# Designing a minibinder for a Bacillales IrrE N-terminal-like domain

The target is an IrrE N-terminal-like domain-containing protein from Bacillales.

Target sequence: MKIALIAQKIIQTHGTNDPLRIAEEKNIKVLFEDLGENIWGYYTCLYRTPSVHVNNRLNDFEARFSIAHELSHHILHQGINTPFLKKNTLFSIDKIEREANELALYILIGNNKPEYGETKECFLFRCGIPEEFHVFYY

Starting binder: MLEELKEILRELDLHGDDPQLVSQALHLIADIAKELIESLEEEKKEVVREYFEVYAATGGDTDTPEYKKILRKFQRFARKARRKIRKWIRENQ

Folding the sequences together gives this model.
Amino acid sequence: MKIALIAQKIIQTHGTNDPLRIAEEKNIKVLFEDLGENIWGYYTCLYRTPSVHVNNRLNDFEARFSIAHELSHHILHQGINTPFLKKNTLFSIDKIEREANELALYILIGNNKPEYGETKECFLFRCGIPEEFHVFYY
Amino acid sequence: MLEELKEILRELDLHGDDPQLVSQALHLIADIAKELIESLEEEKKEVVREYFEVYAATGGDTDTPEYKKILRKFQRFARKARRKIRKWIRENQ
């Protein structure tokens, strides 16, 4: 199943591309805490209560991406709770983490589509996506 | 309220070796019994931060001595937290 199609369905279902609002609508707790310098977040599900934990050191975009990344594990990878390492935002690792980053990016793009003749980079900047995250756009 | 705490305690007994699940459980307990968690709050913050720093430094490799050492420290903290929760439940039944 294509990741872009999954994101499209999520956006249609929830009427928003804001990962915090999507998480709230799915009854997923979003908790901010100090995770040190090198972890952006992690996902857990205890007592049937899913939770996304976000490093409180992150800036606004990084926090949104981290929420979307962990939300993607909830959607795609039931049972995965591997912490989201800061260095994994820069390099491809395994398939599970690549899928989470890809879905996260497509959620943040939302319903936006490239205009005729628009470059990938210009499109992503118009969507508010910083350059370092463009690698997750397929 | 007491039934929710007992269920969370059961989950901690089953999964108390997993620092991420323990951290989530303590957050859930904080919603129910804030004063219970306040006595643990400073130690929790320190151990959680330390665990994740070591996790990042080892690349998530659970076979490293550093990871095993910090995991044991986290597990000792988790056992202390479970004892406090059990005591609180007994005193509030």
């Amino acid at each position: 199943m294509k990741i872009a199609l999954i994101a499209q369905k999520i956006i249609q279902t929830h009427g928003t591309n804001d990962p915090l609002r999507i998480a709230e609508e799915k009854n997923i707790k979003v908790l901010f805490e100090d995770l040190g310098e090198n972890i952006w977040g992690y996902y857990t599900c205890l007592y049937r209560t899913p939770s996304v934990h976000v490093n409180n050191r992150l800036n606004d975009f990084e926090a949104r991406f981290s929420i979307a990344h962990e939300l993607s594990h909830h959607i795609l990878h039931q049972g995965i709770n591997t912490p989201f390492l800061k260095k994994n935002t820069l390099f491809s690792i395994d398939k599970i983490e690549r899928e989470a980053n890809e879905l996260a990016l497509y959620i943040l793009i939302g319903n936006n589509k490239p205009e005729y003749g628009e470059t990938k980079e210009c499109f992503l900047f118009r969507c508010g996506i910083p350059e370092e995250f463009h690698v997750f756009y397929y | 309220m007491l039934e929710e705490l007992k269920e969370i305690l059961r989950e901690l007994d089953l999964h108390g070796d997993d620092p991420q699940l323990v951290s989530q459980a303590l957050h859930l307990i904080a919603d129910i019994a804030k004063e219970l968690i306040e006595s643990l709050e400073e130690e929790k913050k320190e151990v959680v931060r330390e665990y994740f720093e070591v996790y990042a430094a080892t690349g998530g490799d659970t076979d490293t001595p550093e990871y095993k050492k910090i995991l044991r420290k986290f597990q000792r903290f988790a056992r202390k937290a479970r004892r406090k929760i059990r005591k609180w439940i007994r005193e509030n039944q």

All structures and substitution outcomes here are computed predictions, not measurements.

## 1. What follows from H to K at position 27 and V to H at position 48?

Binder H27 rests on target L31 and hydrogen-bonds to target E33, while V48 grazes target E33 and L35. The variant scores below the starting design, which remains the incumbent. It cannot be placed reliably, so contacts offer no explanation.

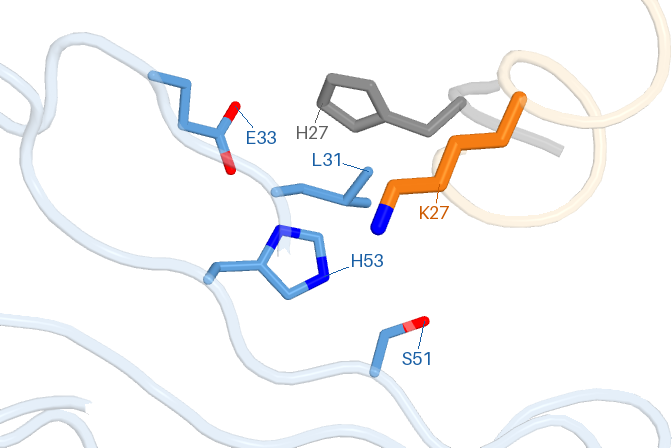
H to K at position 27, overlaid on the earlier pose, with the old side chain gray, the new orange, and target L31 and E33 blue. Dashes in these pictures mark polar contacts in a single prediction; the discussion ignores those that don't recur across predictions.

## 2. What about L to K at position 21 and K to R at position 44?

Binder L21 touches target T44 and L46; K44 has no steady partner. The modelled interface improves, and this variant becomes the incumbent. K21 still touches target L46 and hydrogen-bonds to the target C45 backbone, while R44 forms a salt bridge with target E33. Either polar link could explain the gain.

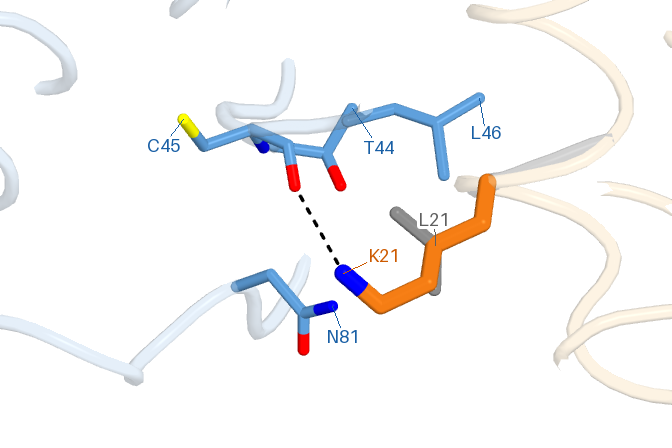
L to K at position 21, beside target T44, C45 and L46.

## 3. How does F to W at position 52 fare?

Binder F52 nestles among target L35, I39, Y42 and P83. Computed binding goes down. Tryptophan keeps those partners, but binder Q20 loses target N81 and P83, and binder A56 loses target I39. The larger ring may nudge its neighbours away.

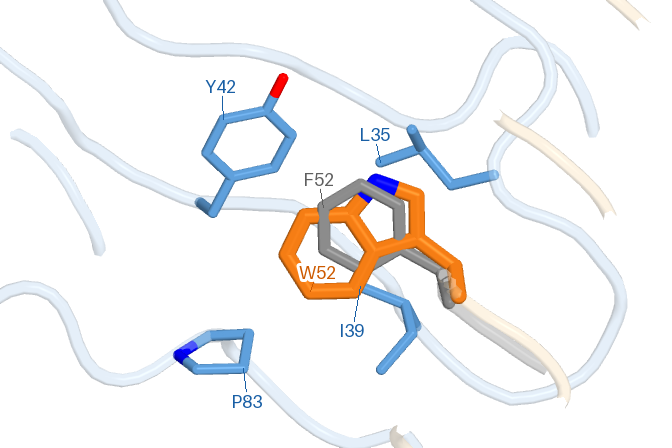
F to W at position 52, among target L35, I39, Y42 and P83.

## 4. What comes of Q to R at position 20 and Y to W at position 55?

Binder Q20 touches target Y42 and P83 and hydrogen-bonds to the target N81 backbone; Y55 lies against target P83 and L85. The variant underperforms in silico. Its placement is uncertain, though both larger side chains might crowd this loop.

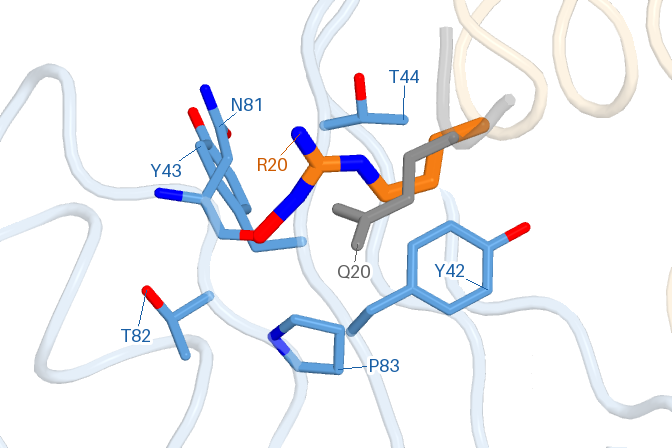
Q to R at position 20, near target Y42, N81 and P83.

## 5. What do E to L at position 11 and E to G at position 53 do?

Binder E11 leans on target L46 and Y47. Binder E53 touches target G36 and E37, hydrogen-bonding to the latter's backbone and to target N38. The variant scores far below the incumbent, with no dependable pose. Glycine cannot supply those side-chain bonds and may loosen the helix.

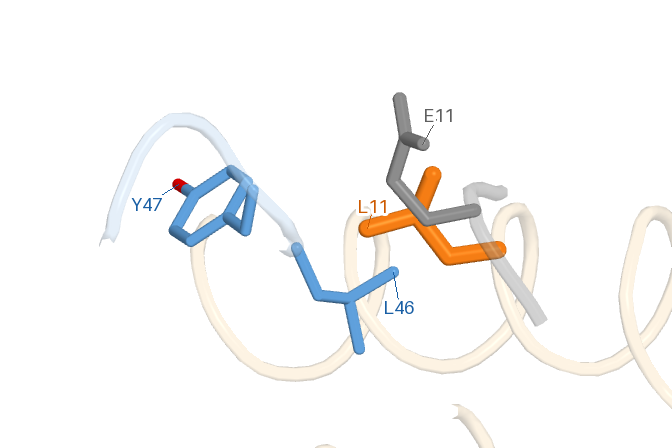
E to L at position 11, beside target L46 and Y47.

## 6. What about V to E at position 48 and E to D at position 53?

Binder V48 skims target E33, D34 and L35, while E53 holds the target's G36–N38 loop. The modelled interface deteriorates sharply, leaving the pose unresolved. Glutamate may be repelled by the acidic patch, and the shorter aspartate may miss the loop.

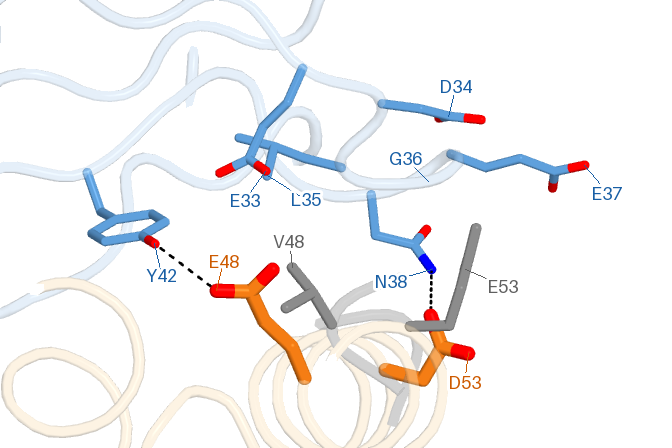
V to E at position 48 and E to D at position 53, along target E33 through N38.

## 7. How do E to M at position 7 and Q to K at position 24 fare?

Binder E7 hydrogen-bonds to target Y47. Binder Q24 touches target T44, C45, L46 and S51, bonding to the target backbone at L46 and T49. Computed binding goes down steeply. No trustworthy pose emerges, but lysine's charge may be costly in so enclosed a spot.

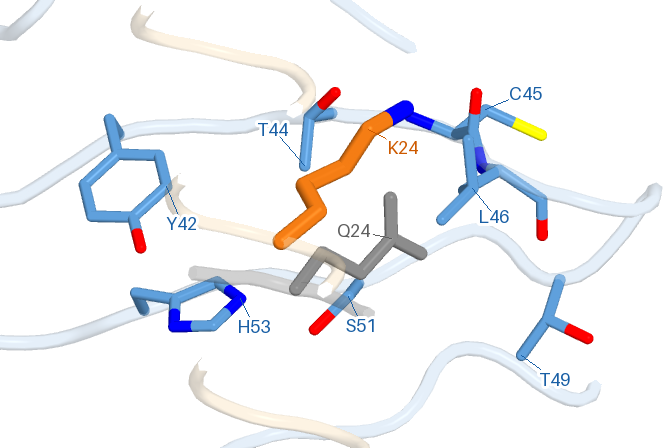
Q to K at position 24, overlaid on the earlier pose near target T44, L46 and S51.

## 8. What follows from Q to L at position 20 and V to E at position 48?

Binder Q20 bonds to the target N81 backbone, and V48 borders target E33. The pair is predicted to diminish binding. L20 keeps the packing but cannot make that bond, and E48 puts negative charge beside target E33. Either may hurt, as may the lost links from binder S23 and D31 to target Y42 and K29.

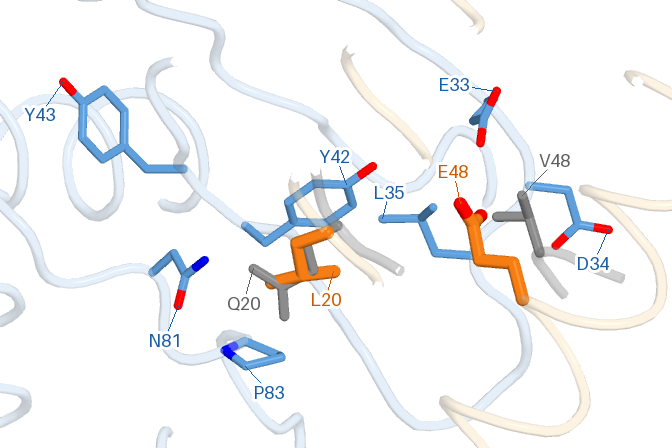
Q to L at position 20 and V to E at position 48, with target E33, Y42 and N81.

## 9. What comes of Q to T at position 24 and I to V at position 29?

Binder Q24 reaches the target backbone at L46 and T49; I29 makes no lasting contact. The variant scores far above the incumbent and replaces it. T24 hydrogen-bonds to target T44 and H53 and touches target L46, although binder K21's backbone bond and D31's salt bridge disappear. A compact hydroxyl side chain probably suits these strands, but V29 could also contribute.

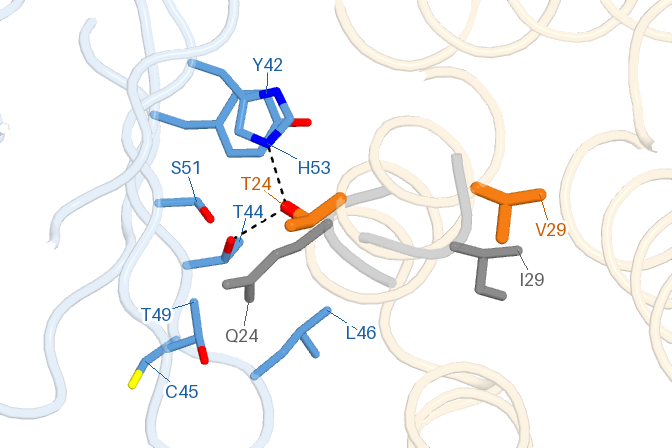
Q to T at position 24 and I to V at position 29, with target T44, L46 and H53.

## 10. What do L to I at position 28 and E to F at position 53 do?

Binder L28 touches target K29, and E53 touches target G36. The variant underperforms badly in silico, with no reliable placement. Phenylalanine may suit the polar loop poorly, and β-branched isoleucine may sit awkwardly in the helix.

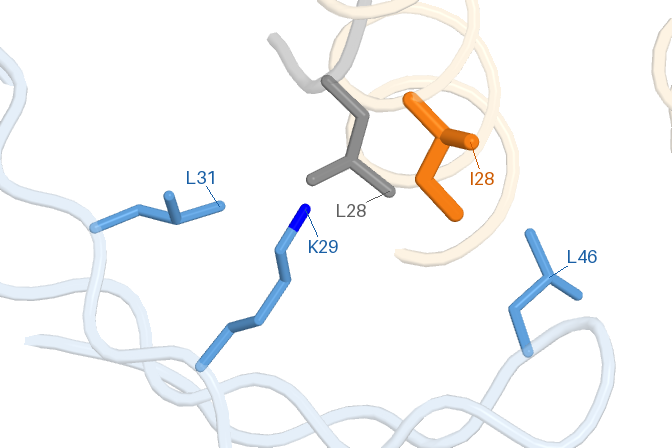
L to I at position 28, near target K29, L31 and L46.

## 11. What about Q to T at position 20 and H to D at position 27?

Binder Q20 contacts target Y42, N81 and P83; H27 lies against target L31, E33 and H53. Computed binding goes down sharply. T20 bonds to target N81 but loses P83, while D27 sits near the similarly charged target E33. Repulsion and reduced packing are both plausible causes.

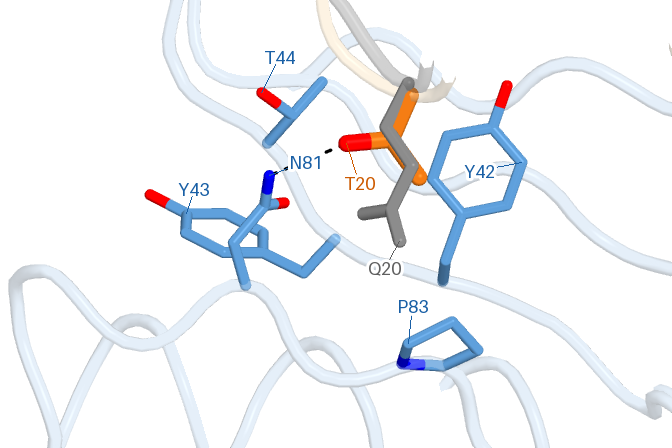
Q to T at position 20, beside target Y42, N81 and P83.

## 12. How do E to L at position 11 and T to Q at position 24 fare?

Binder E11 touches target L46 and Y47, and T24 bonds to target T44 and H53. The modelled interface deteriorates greatly. L11 keeps the same partners, while Q24 regains its backbone bonds but loses target H53. This suggests threonine mattered in variant 9, though leucine's effect cannot be separated.

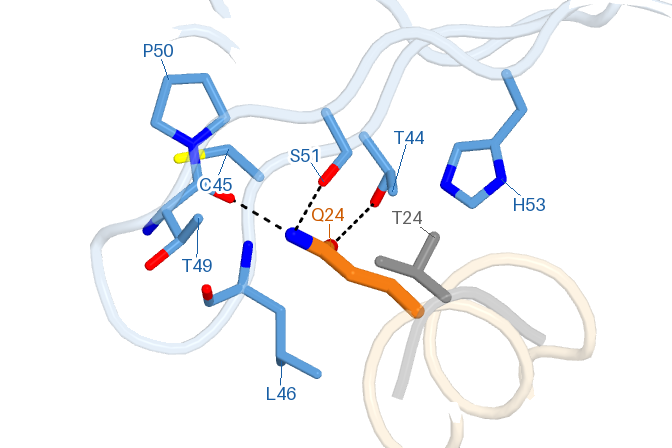
T to Q at position 24, among target T44, L46, S51 and H53.

## 13. What does S to N at position 23 do?

Binder S23 hydrogen-bonds to target Y42. The substitution is predicted to boost binding and joins the incumbent. N23 bonds to both Y42 and E33 of the target, and binder D31 recovers its salt bridge with target K29. The longer amide apparently spans partners that serine does not.

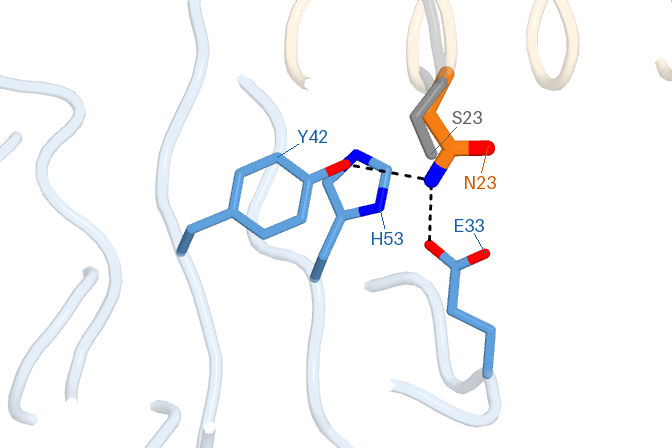
S to N at position 23, with target E33, Y42 and H53.

## 14. What follows from E to L at position 11 and T to R at position 24?

Binder E11 rests on target L46 and Y47; T24 links target T44 and H53. The variant scores far below the incumbent. Its pose is uncertain, but arginine is probably too long for the space threonine occupies.

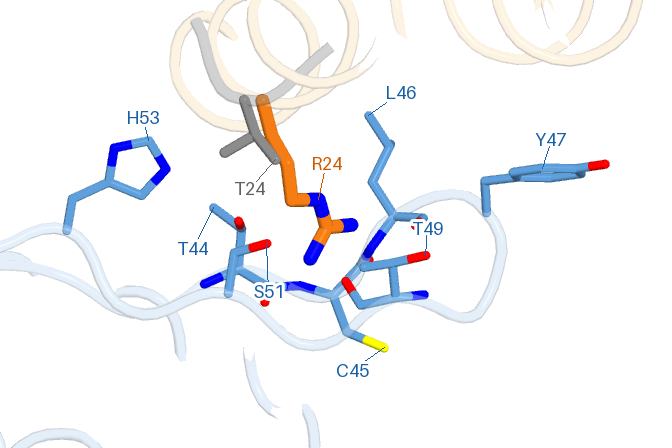
T to R at position 24, overlaid on the earlier pose near target T44, L46 and H53.

## 15. What comes of R to K at position 44 and E to R at position 53?

Binder R44 pairs with target E33, and E53 bonds to target N38 and the E37 backbone. These substitutions are predicted to diminish binding greatly. Without a dependable pose, disruption of either polar link is only a guess.

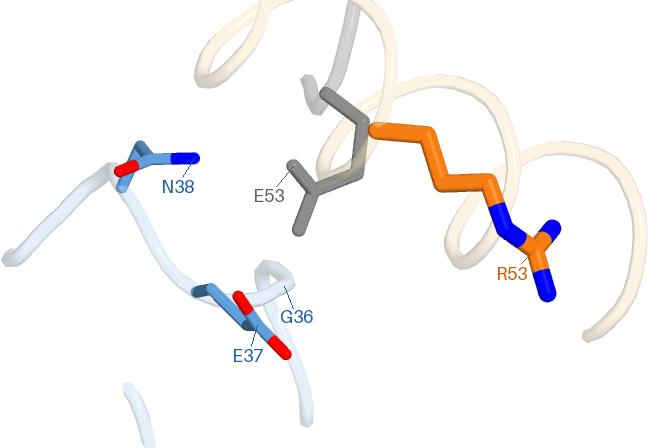
E to R at position 53, overlaid on the earlier pose beside target G36, E37 and N38.

## 16. What about T to N at position 24 and A to W at position 56?

Binder T24 contacts target T44, L46 and H53; A56 touches target N38. Computed binding goes down. N24 bonds to target S51 and H53 but gives up the T44 bond and L46 contact. W56 finds no new partner, and binder E53 slips off target G36. Either substitution could be responsible.

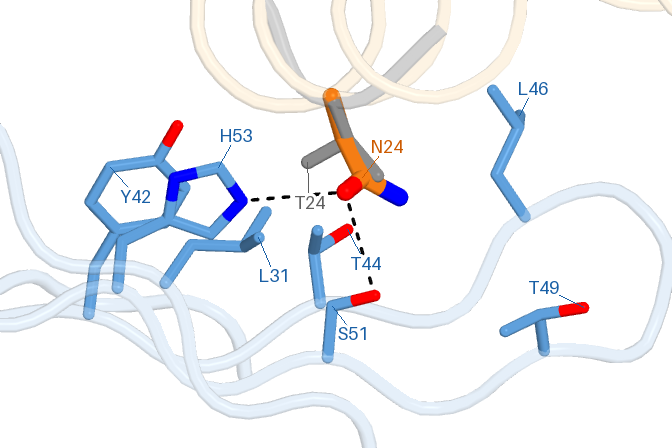
T to N at position 24, among target T44, L46, S51 and H53.

## 17. How does E to Q at position 11 fare?

Binder E11 lies against target L46 and Y47. The variant scores about level with the incumbent, which stays. Q11 keeps both contacts, suggesting that the negative charge matters little here.

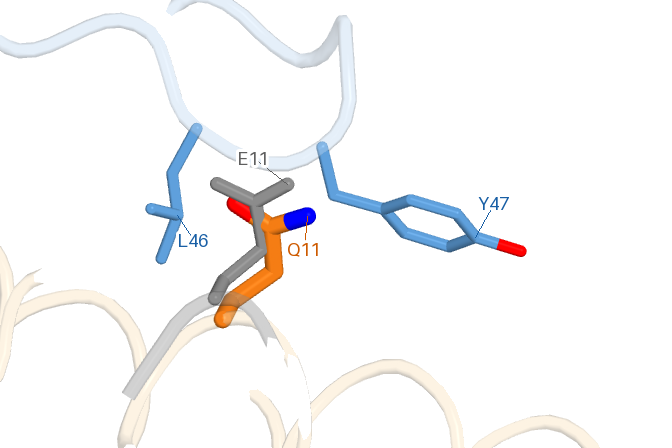
E to Q at position 11, beside target L46 and Y47.

## 18. What do L to F at position 28 and Y to R at position 55 do?

Binder L28 touches target K29, and Y55 covers target P83 and L85. Computed binding is essentially unchanged, so the incumbent remains. F28 adds target L46 and T49, while R55 loses target L85. A gain and a loss may cancel, or both may be neutral.

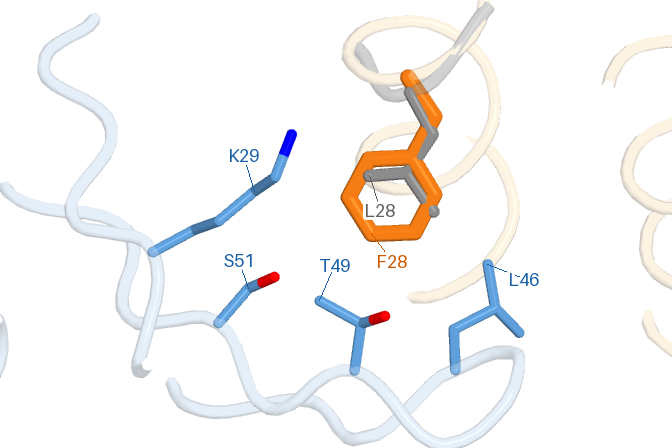
L to F at position 28, near target K29, L46 and T49.

## 19. What follows from F to V at position 52?

Binder F52 spans target L35, I39, Y42 and P83. The variant underperforms in silico. Valine reaches only target L35 and I39, probably underfilling this hydrophobic patch, and a new salt bridge from binder R49 to target D34 does not compensate.

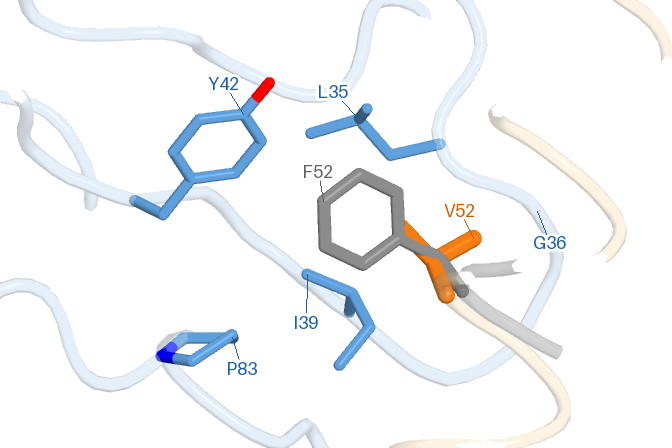
F to V at position 52, among target L35, I39, Y42 and P83.

## The resulting design and what the target wants

Variant 13 is the best overall and scores far above the start, with a confidently predicted interface. It carries forward K21, N23, T24, V29 and R44.

Final binder: MLEELKEILRELDLHGDDPQKVNTALHLVADIAKELIESLEEERKEVVREYFEVYAATGGDTDTPEYKKILRKFQRFARKARRKIRKWIRENQ

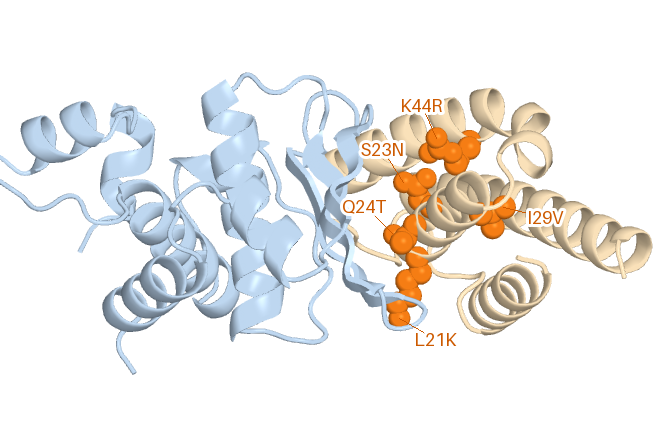
The final complex, with the target pale blue, the binder pale orange and the substituted side chains as orange spheres.

On the binder's second helix, the predictions favor compact polar side chains facing the target's strands: N23 bridging target E33 and Y42, and T24 bonding to target T44 and H53. Binder Q20 and H27 flank them, combining packing with hydrogen bonds. Only N23's benefit was shown in isolation.

On the third helix, they favor phenylalanine at position 52 over both a larger and a smaller side chain. The preferred design also has R44 paired with target E33, E53 bonded to the target's G36–N38 loop, and Y55 against target P83 and L85.

The predictions argue against acids at binder positions 27 and 48, near target E33, against long side chains at position 24, and against replacing Q20 or E53. These cautions all rest on paired substitutions, so they are less certain than the preference at position 52.